# Side-chain swaps in a minibinder for geranylgeranyl pyrophosphate synthase

The target is geranylgeranyl pyrophosphate synthase from Halobacteria.

Target sequence: MSATPLEQRRRRIDDRLEAVLTTVDPPALRDRLQRIVLAGGKRVRPLLTVCVADALDGDTETAVRYAAGIKLVHAASLVVDDIVDTAATRRGAPAAWVSFGPDGAVVASDGLIGEAFTLFAPTD

Starting binder: GNMDFKVRIPESGQRLEPGRFGLDDVFLIVVFSKDADPGSASVTIEQDDDHIVVHVDVDDETVIVEMNLDDDEDAYMRIVKKRNGEVTDTIYPL

In silico complex, binder last:
Amino acid sequence: MSATPLEQRRRRIDDRLEAVLTTVDPPALRDRLQRIVLAGGKRVRPLLTVCVADALDGDTETAVRYAAGIKLVHAASLVVDDIVDTAATRRGAPAAWVSFGPDGAVVASDGLIGEAFTLFAPTD
Amino acid sequence: GNMDFKVRIPESGQRLEPGRFGLDDVFLIVVFSKDADPGSASVTIEQDDDHIVVHVDVDDETVIVEMNLDDDEDAYMRIVKKRNGEVTDTIYPL
């Protein structure tokens, strides 16, 4: 049985996230960003982006790129939210600021935003 | 905080730019590359805690995407596409 169209779209988004995060240096930062971003989740906002674009016969590759960027921005906002709210856990795991310290979590959030901007930039 | 964003329908050859960011927002960017008259396009988004409905009209096409994220009920995404009298209505569990 093949993957559903929604599962196929989710996989494309995850593949793009993996590709962009693999380029991050140093390795310690890359590992932290990967832990933040590639944890579970339904990918709701990214999937909405791709599904609307596909339904309008838009460019799927462009939509996947923006969807990956949206995921990175959202992940960054959650890291900051946990710091501000002093939340010790997120989805059953330690919050980023608990795992990496508050300074490390802020650096990770900035890294996520930086990578998101590379995905939003015009490419033609 | 709160994230401000706007759904933009790009002109041919343009790309969407992110809006202003906040701390607790839901990001929603509608992306399509259809070369359509911007004056004939509209996008509306209705959102409350666990429910999002995006309604898009471009030319003679209408797309409605509904997401229900309620943990007490089965989560789903519903996509309705209407084009030239043809209607498809598909529900995906999340």

All structures and effects on binding described here come from a predictive model, not from experiments.

## K6V and D24Y

Binder K6, in the first strand, becomes valine, and D24, in a loop, becomes tyrosine. Neither original residue has a steady contact with the target.

Predicted binding is essentially unchanged, so the starting design remains the baseline. V6 makes no lasting contact, while Y24 rests against target S77 and V80. An added contact does not necessarily make a better design.

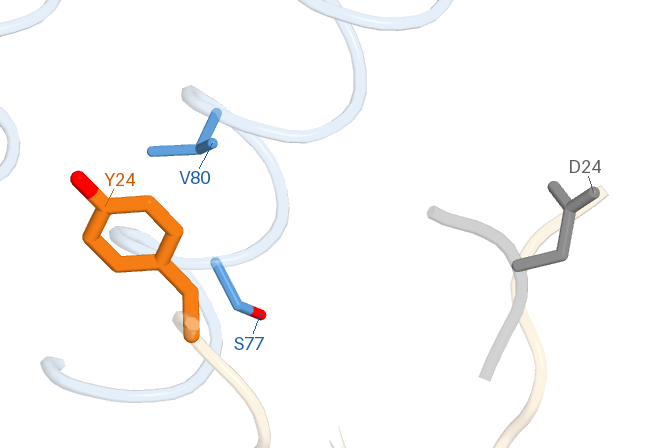
D24Y beside target S77 and V80, with the old binder overlaid on the new pose, the old side chain gray, the new one orange and target residues blue. Throughout, dashed lines are the polar contacts of just the one model drawn; a bond that most other predictions lack is treated as absent in the text.

## V31A, M67I and M77L

These swaps alter three hydrophobic strand residues of the binder. V31 touches target T49 and Y66, M67 touches V44 and L48, and M77 touches L6, L47 and C51.

The variant is level with the baseline in silico and is not kept. A31 loses its contacts, I67 meets target L47 and L48, and L77 retains only C51. Other packing is lost as the pose shifts, but binder I29 reaches target F120, I52 reaches V44, and D50 forms a salt bridge with K42. Gains and losses may cancel.

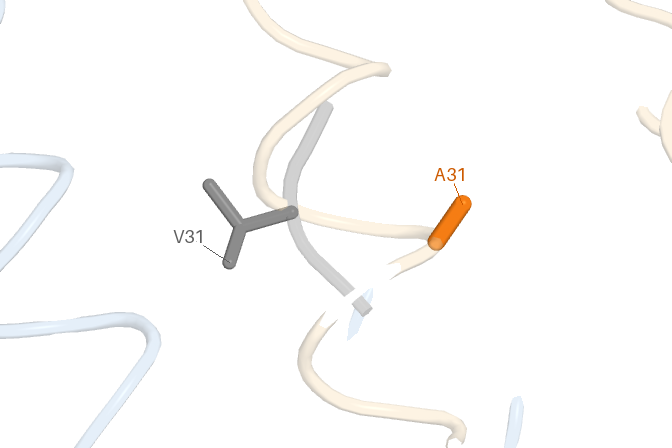
V31A with the old binder overlaid on the new pose, and no target residue near enough to draw.

## R15L and S33P

Both swaps fall in binder loops, where neither R15 nor S33 holds a steady target contact.

The design is predicted to bind far better and becomes the baseline. L15 remains uninvolved, but P33 lies against target L56 and G58, and the pose shifts so that binder I29 reaches target F120. Proline offers a nonpolar ring and restricts the backbone, which may settle this loop against the end of a target helix. Its share of the gain cannot be separated from that of R15L.

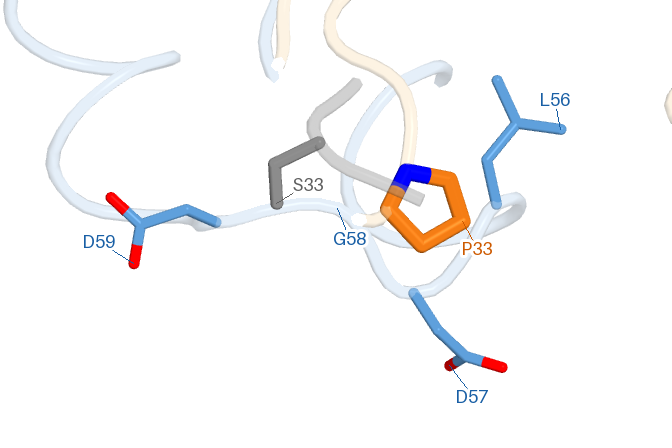
S33P beside target L56, D57, G58 and D59.

## D24F and V30Y

In the current pose, binder D24 lies near the like-charged target D81. Binder V30, in the second strand, only grazes target V52 and L56.

This pair is predicted to impair binding and is dropped. F24 meets target S77, while Y30 just brushes V52. Removing a repulsion ought to help, so the bulk of Y30 may be the cost, but neither swap is tested alone.

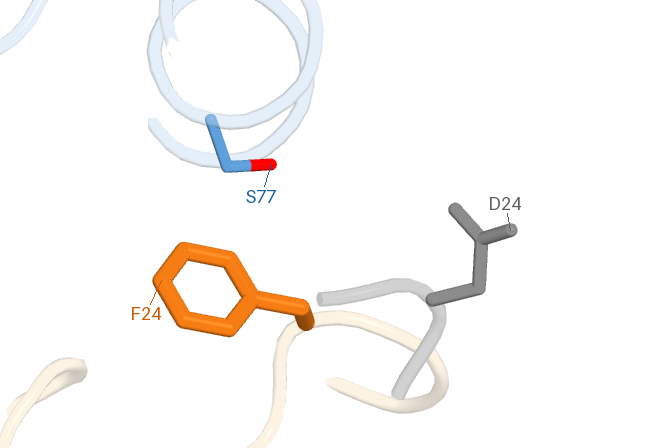
D24F near target S77, with the old binder overlaid on the new pose.

## I29T and L94K

Binder I29, in the second strand, nestles against target Y66, I70 and F120. L94, at the binder's C-terminus, touches target L6.

The variant is far less likely to bind, by the model, and is discarded. It cannot be placed on the target with confidence, so there are no new contacts to read. Both swaps put polar groups against hydrophobic surface, a plausible cause of the decline.

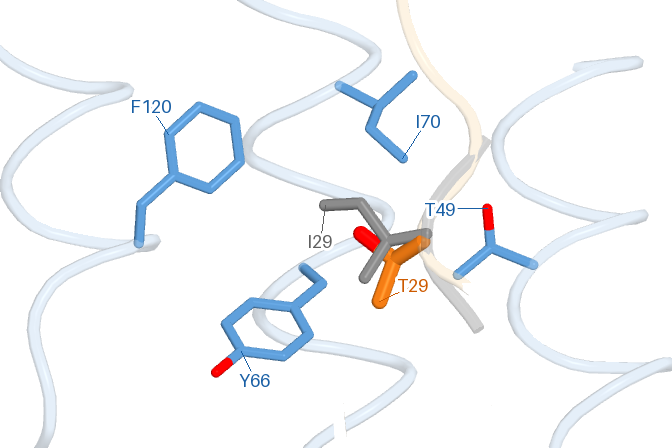
I29T with target T49, Y66, I70 and F120.

## V31D

Binder V31 now sits among target A53, T62, A63 and Y66, a largely nonpolar helical surface.

With aspartate here, the design scores below the baseline in the model and is rejected. D31 only skims target A53, G58 and D59. Binder P33 loses target G58, although F21 gains F120. Since alanine was tolerated in an earlier combination, the problem is probably the charge, which is costly to shield from water and lies near the acidic target D59.

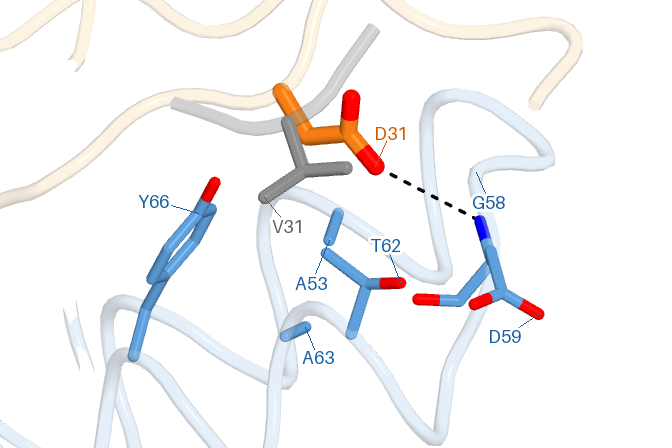
V31D among target A53, G58, D59, T62, A63 and Y66.

## L15V, D25Y and V65W

In the binder's loops, L15 has no steady target contact, and D25 makes a backbone hydrogen bond to target R45. Binder V65, in the fifth strand, presses on target L48 and V52.

The combination is predicted to bind much worse, leaving the baseline in place. No reliable pose emerges. Tryptophan may be too large for the space valine fills against the helix, though D25Y could also disturb the loop near target R45.

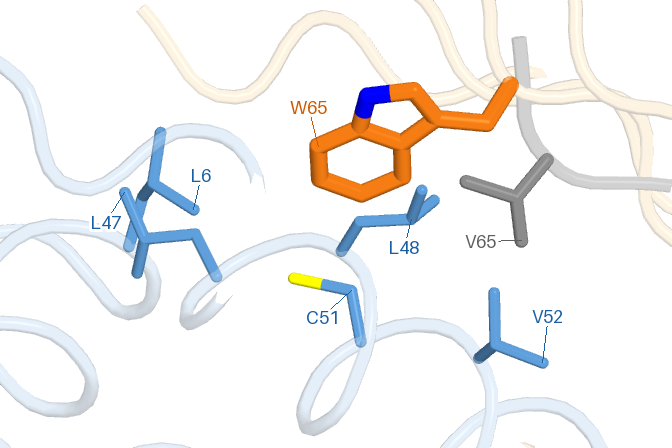
V65W with target L6, L47, L48, C51 and V52.

## G22D

Binder G22 is a loop residue in glancing contact with target S77 and D81.

Aspartate is predicted to improve binding, and G22D joins the baseline. D22 itself has no steady target partner. Elsewhere, binder I29 gains a backbone hydrogen bond to target T49, while M77 loses its packing with L47 and K81 with A55. The benefit appears indirect, perhaps because replacing a flexible glycine changes how the loop leads into the second strand.

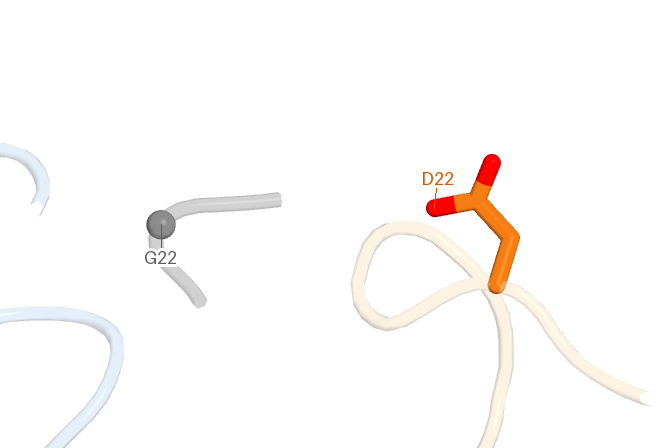
G22D with the old binder overlaid on the new pose, and no target residue within drawing range.

## M3Y

M3, near the binder's N-terminus, makes only a faint contact with target S77.

The tyrosine variant underperforms in silico and is set aside. Y3 merely brushes target V80 and S109. Binder V54 gains target L48, but the backbone hydrogen bond from I29 to target T49 disappears. In this setting, the ring seems to gain too little to offset that loss.

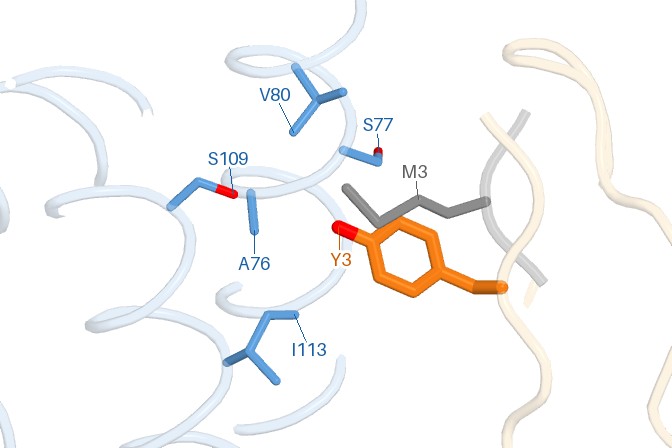
M3Y near target A76, S77, V80, S109 and I113.

## M3Y, P10F and D24Y

This step combines M3Y with swaps in the binder's first strand and the loop before the second. Beforehand, M3 grazes target S77, P10 rests on target Y66, and D24 has no steady partner.

Together they outperform the baseline in silico, and all three are carried forward. The pose shifts, putting Y3 against target D59 and Y24 across A76, S77 and I113, while F10 has no steady contact. Binder L23 gains target F117, V26 gains I70 and M77 regains L47, though V31 loses G58.

The loop around Y24 now covers more hydrophobic surface, which may explain the gain. Yet M3Y alone was unfavorable and D24Y was neutral in an earlier pair, so the credit belongs to the combination.

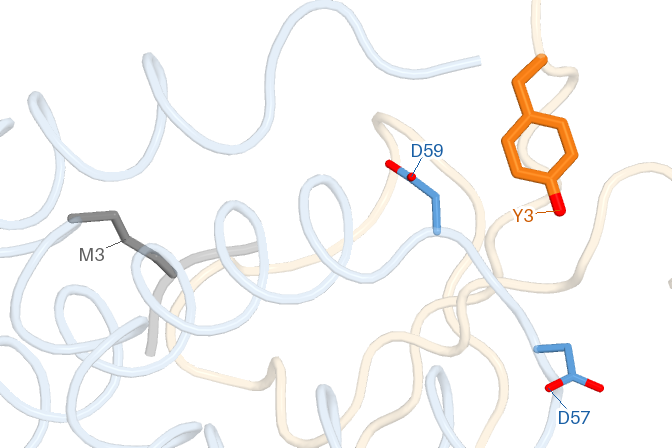
M3Y near target D57 and D59, with the old binder overlaid on the new pose.

## I29L

Binder I29 contacts target Y66, I70 and F120, and its backbone hydrogen-bonds to T49.

Leucine is predicted to bind worse, so isoleucine stays. L29 keeps all the same partners, and the contacts do not explain the difference. Isoleucine branches closer to the backbone, which generally favors strands and may also fit this site more closely.

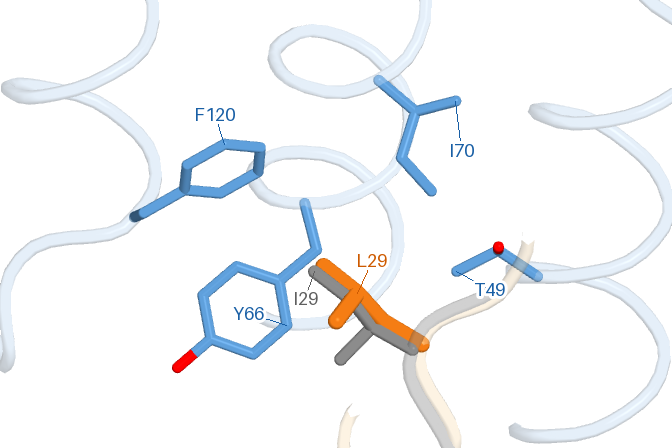
I29L with target T49, Y66, I70 and F120.

## F27Y and L28F

These neighbors in the binder's second strand lie along one target helix, F27 against R45 and L48, and L28 against L48 and T49.

The model places the pair below the baseline, and it is not retained. Y27 keeps target R45 but loses L48, while F28 adds V52 to the leucine's partners. The extra hydroxyl or the larger neighbor may disrupt the fit around target L48.

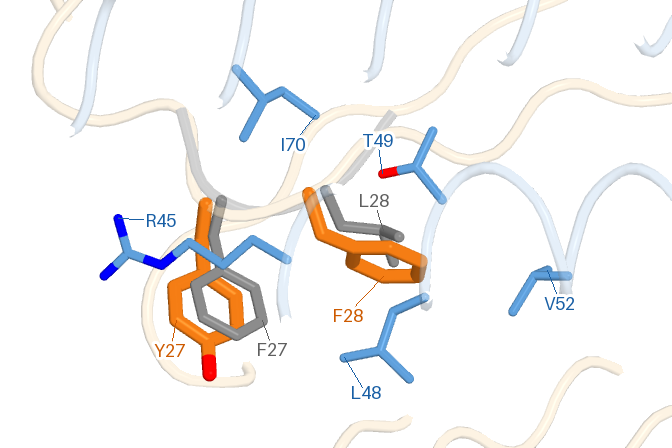
F27Y and L28F with target R45, L48, T49, V52 and I70.

## Y3F

This swap removes the hydroxyl from binder Y3, which rests against target D59.

Predicted binding hardly moves, and the baseline keeps tyrosine. F3 settles on target P122 instead. That the residue changes partners at no evident cost suggests the binder's N-terminus is not a firm anchor.

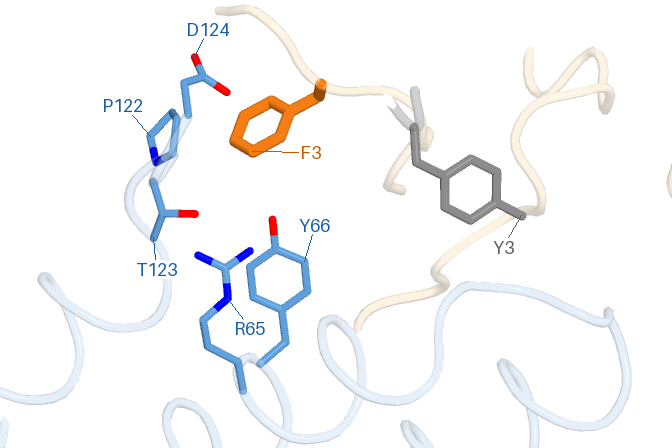
Y3F near target R65, Y66, P122, T123 and D124, with the old binder overlaid on the new pose.

## Y92D

Binder Y92, in the seventh strand, covers P5 and L6 in a helix near the target's N-terminus.

Aspartate makes the design less likely to bind, by the model, and is rejected. D92 has no steady contact, and binder M77 and I79 lose target L47 and C51. Binder V54 gains target L48 and the repulsion between binder E61 and target D57 disappears, but these do not compensate. The ring probably helps hold this edge of the sheet down.

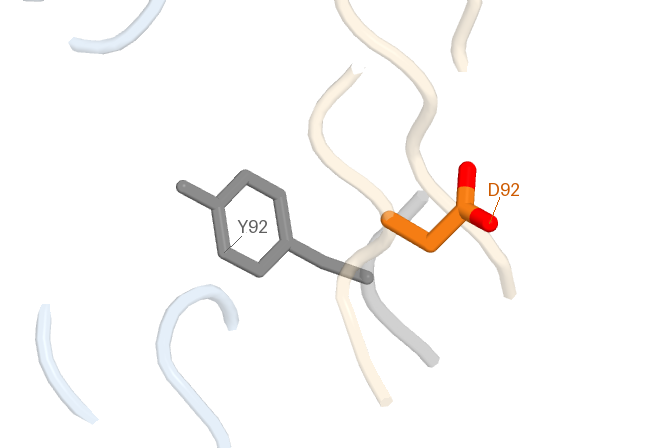
Y92D with the old binder overlaid on the new pose, and no target residue close enough to show.

## F5V

Binder F5, in the N-terminal loop, has only marginal contact with target T62.

Valine is predicted to bind about equally well, and the baseline stands. V5 sits more fully against target T62, suggesting that this peripheral position does not need a large ring.

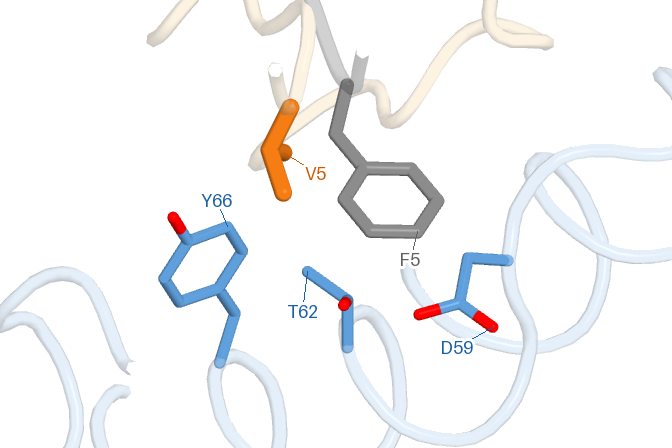
F5V near target D59, T62 and Y66.

## V56A

Binder V56, in the fourth strand, leans on target L56.

Shortening it is predicted to impair binding, so valine remains. A56 hardly reaches the leucine. Binder P33 loses target G58 and M77 loses L47, while V31 regains G58, D50 pairs with K42, and E61 moves clear of D57. Despite the better charge pairing, the missing methyl groups seem to cost useful hydrophobic packing.

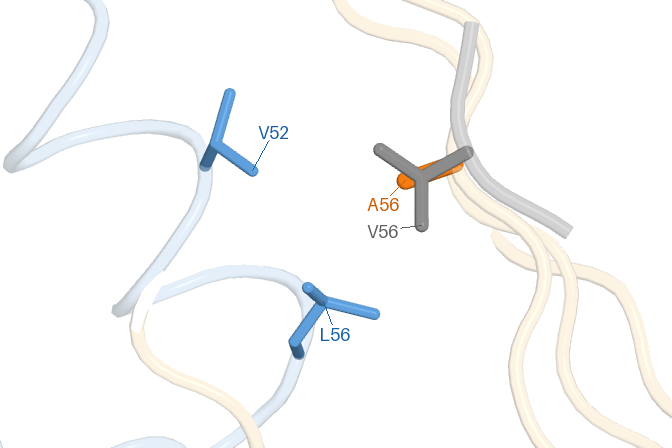
V56A beside target V52 and L56.

## F5D and Y92F

Binder F5 skims target T62, while Y92 lies on target P5 and L6.

The pair underperforms in silico and is dropped. F92 preserves the tyrosine's contacts, but D5 has no steady partner. Binder L23 also loses target F117, V26 loses I70 and F27 loses R45. Because valine was tolerated at position 5, the new charge is a reasonable suspect, although the lost hydroxyl cannot be excluded.

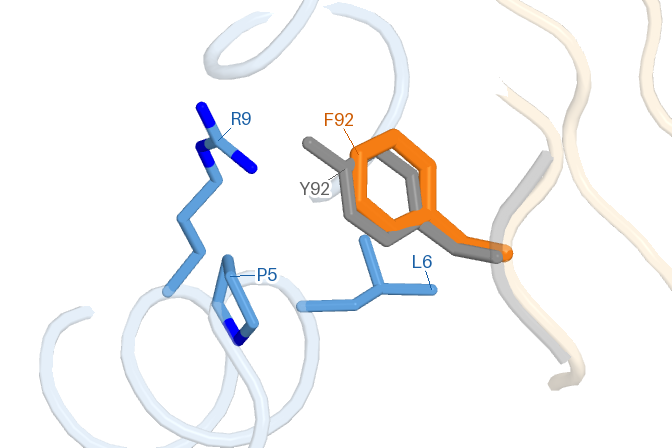
Y92F with target P5, L6 and R9.

## Y24E, V26L and P33Y

These loop positions flank the binder's second strand. Y24 covers target A76, S77 and I113, V26 touches I70, and P33 touches L56 and G58.

The variant is predicted to bind worse and is not adopted. E24 meets target L78 and makes a backbone hydrogen bond to H74, but approaches the like-charged D81. L26 makes a backbone hydrogen bond to target R45, and Y33 has no steady contact. Binder L28 trades its packing with target L48 and T49 for a backbone hydrogen bond to T49, and L23 moves from F117 to S77. The new polar contacts apparently do not repay the lost packing.

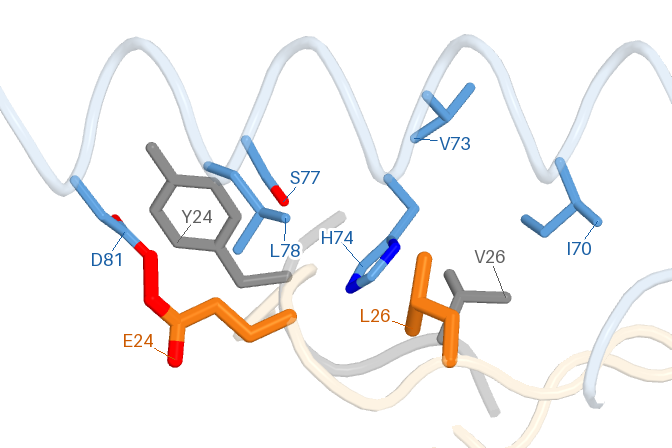
Y24E and V26L with target I70, V73, H74, S77, L78 and D81, with the old binder overlaid on the new pose.

## F27E, L28M and P93F

Binder F27 lies against target R45 and L48, and L28 against L48 and T49. P93, in the seventh strand, just reaches target L6.

This design scores below the baseline in the model and is passed over. M28 keeps the leucine's partners and F93 spreads across target P5, L6 and R9. E27 only grazes target R45, forming no salt bridge despite the opposite charge. Among other rearrangements, binder V26 loses target I70 and V54 loses V52. Both replacements of F27 lose target L48, suggesting that this contact matters, though neither is tested alone.

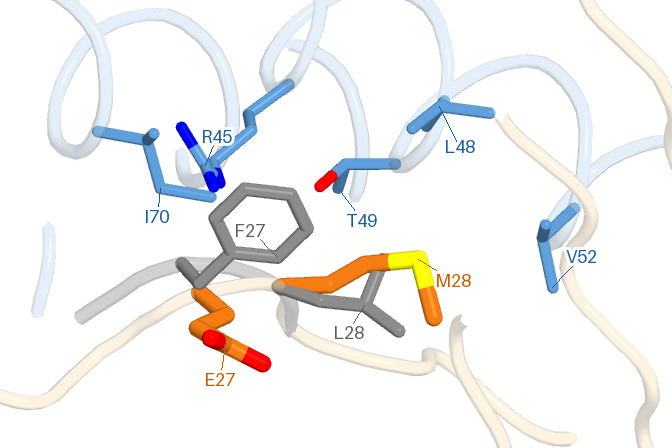
F27E and L28M with target R45, L48, T49, V52 and I70.

## The resulting design

The best design carries M3Y, P10F, R15L, G22D, D24Y and S33P. It is predicted to bind far better than the starting binder, with a confidently modelled interface.

Final binder: GNYDFKVRIFESGQLLEPGRFDLYDVFLIVVFPKDADPGSASVTIEQDDDHIVVHVDVDDETVIVEMNLDDDEDAYMRIVKKRNGEVTDTIYPL

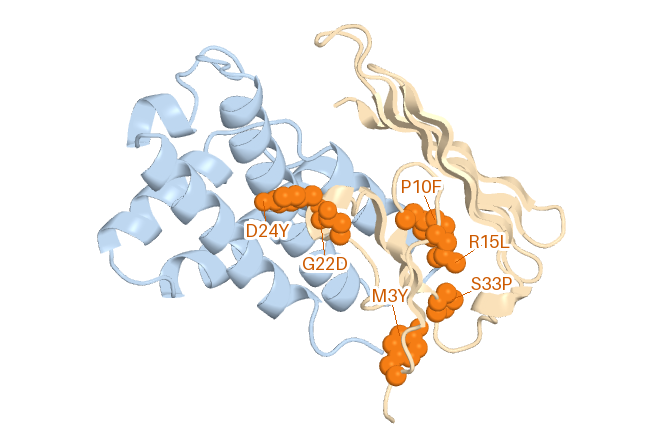
The whole final complex, with the target pale blue, the binder pale orange and side chains that differ from the start as orange spheres.

## What this target wants

The predictions favor a hydrophobic sheet laid across the target's helices. In the binder's second strand, they prefer isoleucine at 29 against target Y66, I70 and F120, and an uncharged residue such as valine at 31 against T62, A63 and Y66. Binder F27 and L28, around target L48, are best left as they are.

Along target V44 to L56, the favored design uses aliphatic side chains, including binder V54, V56, V63, V65, M67 and M77. An aromatic ring at binder 92 covers target P5 and L6. Salt bridges line the edges, from binder K81 and R83 to target D57 and from binder D72 to target K42.

In the loops, the model favors aspartate at binder 22 and, as parts of combinations, proline at 33 beside target L56 and G58 and tyrosine at 24 over A76, S77 and I113. Binder positions 3 and 5 tolerate some variation among uncharged residues.

The predictions argue against charge at binder 31 or 92, shrinking V56, and treating leucine as equivalent to I29. Less certainly, because the swaps came in groups, they discourage great bulk at 65, polar residues at 29 or 94, and acidic ones at 5 or 27.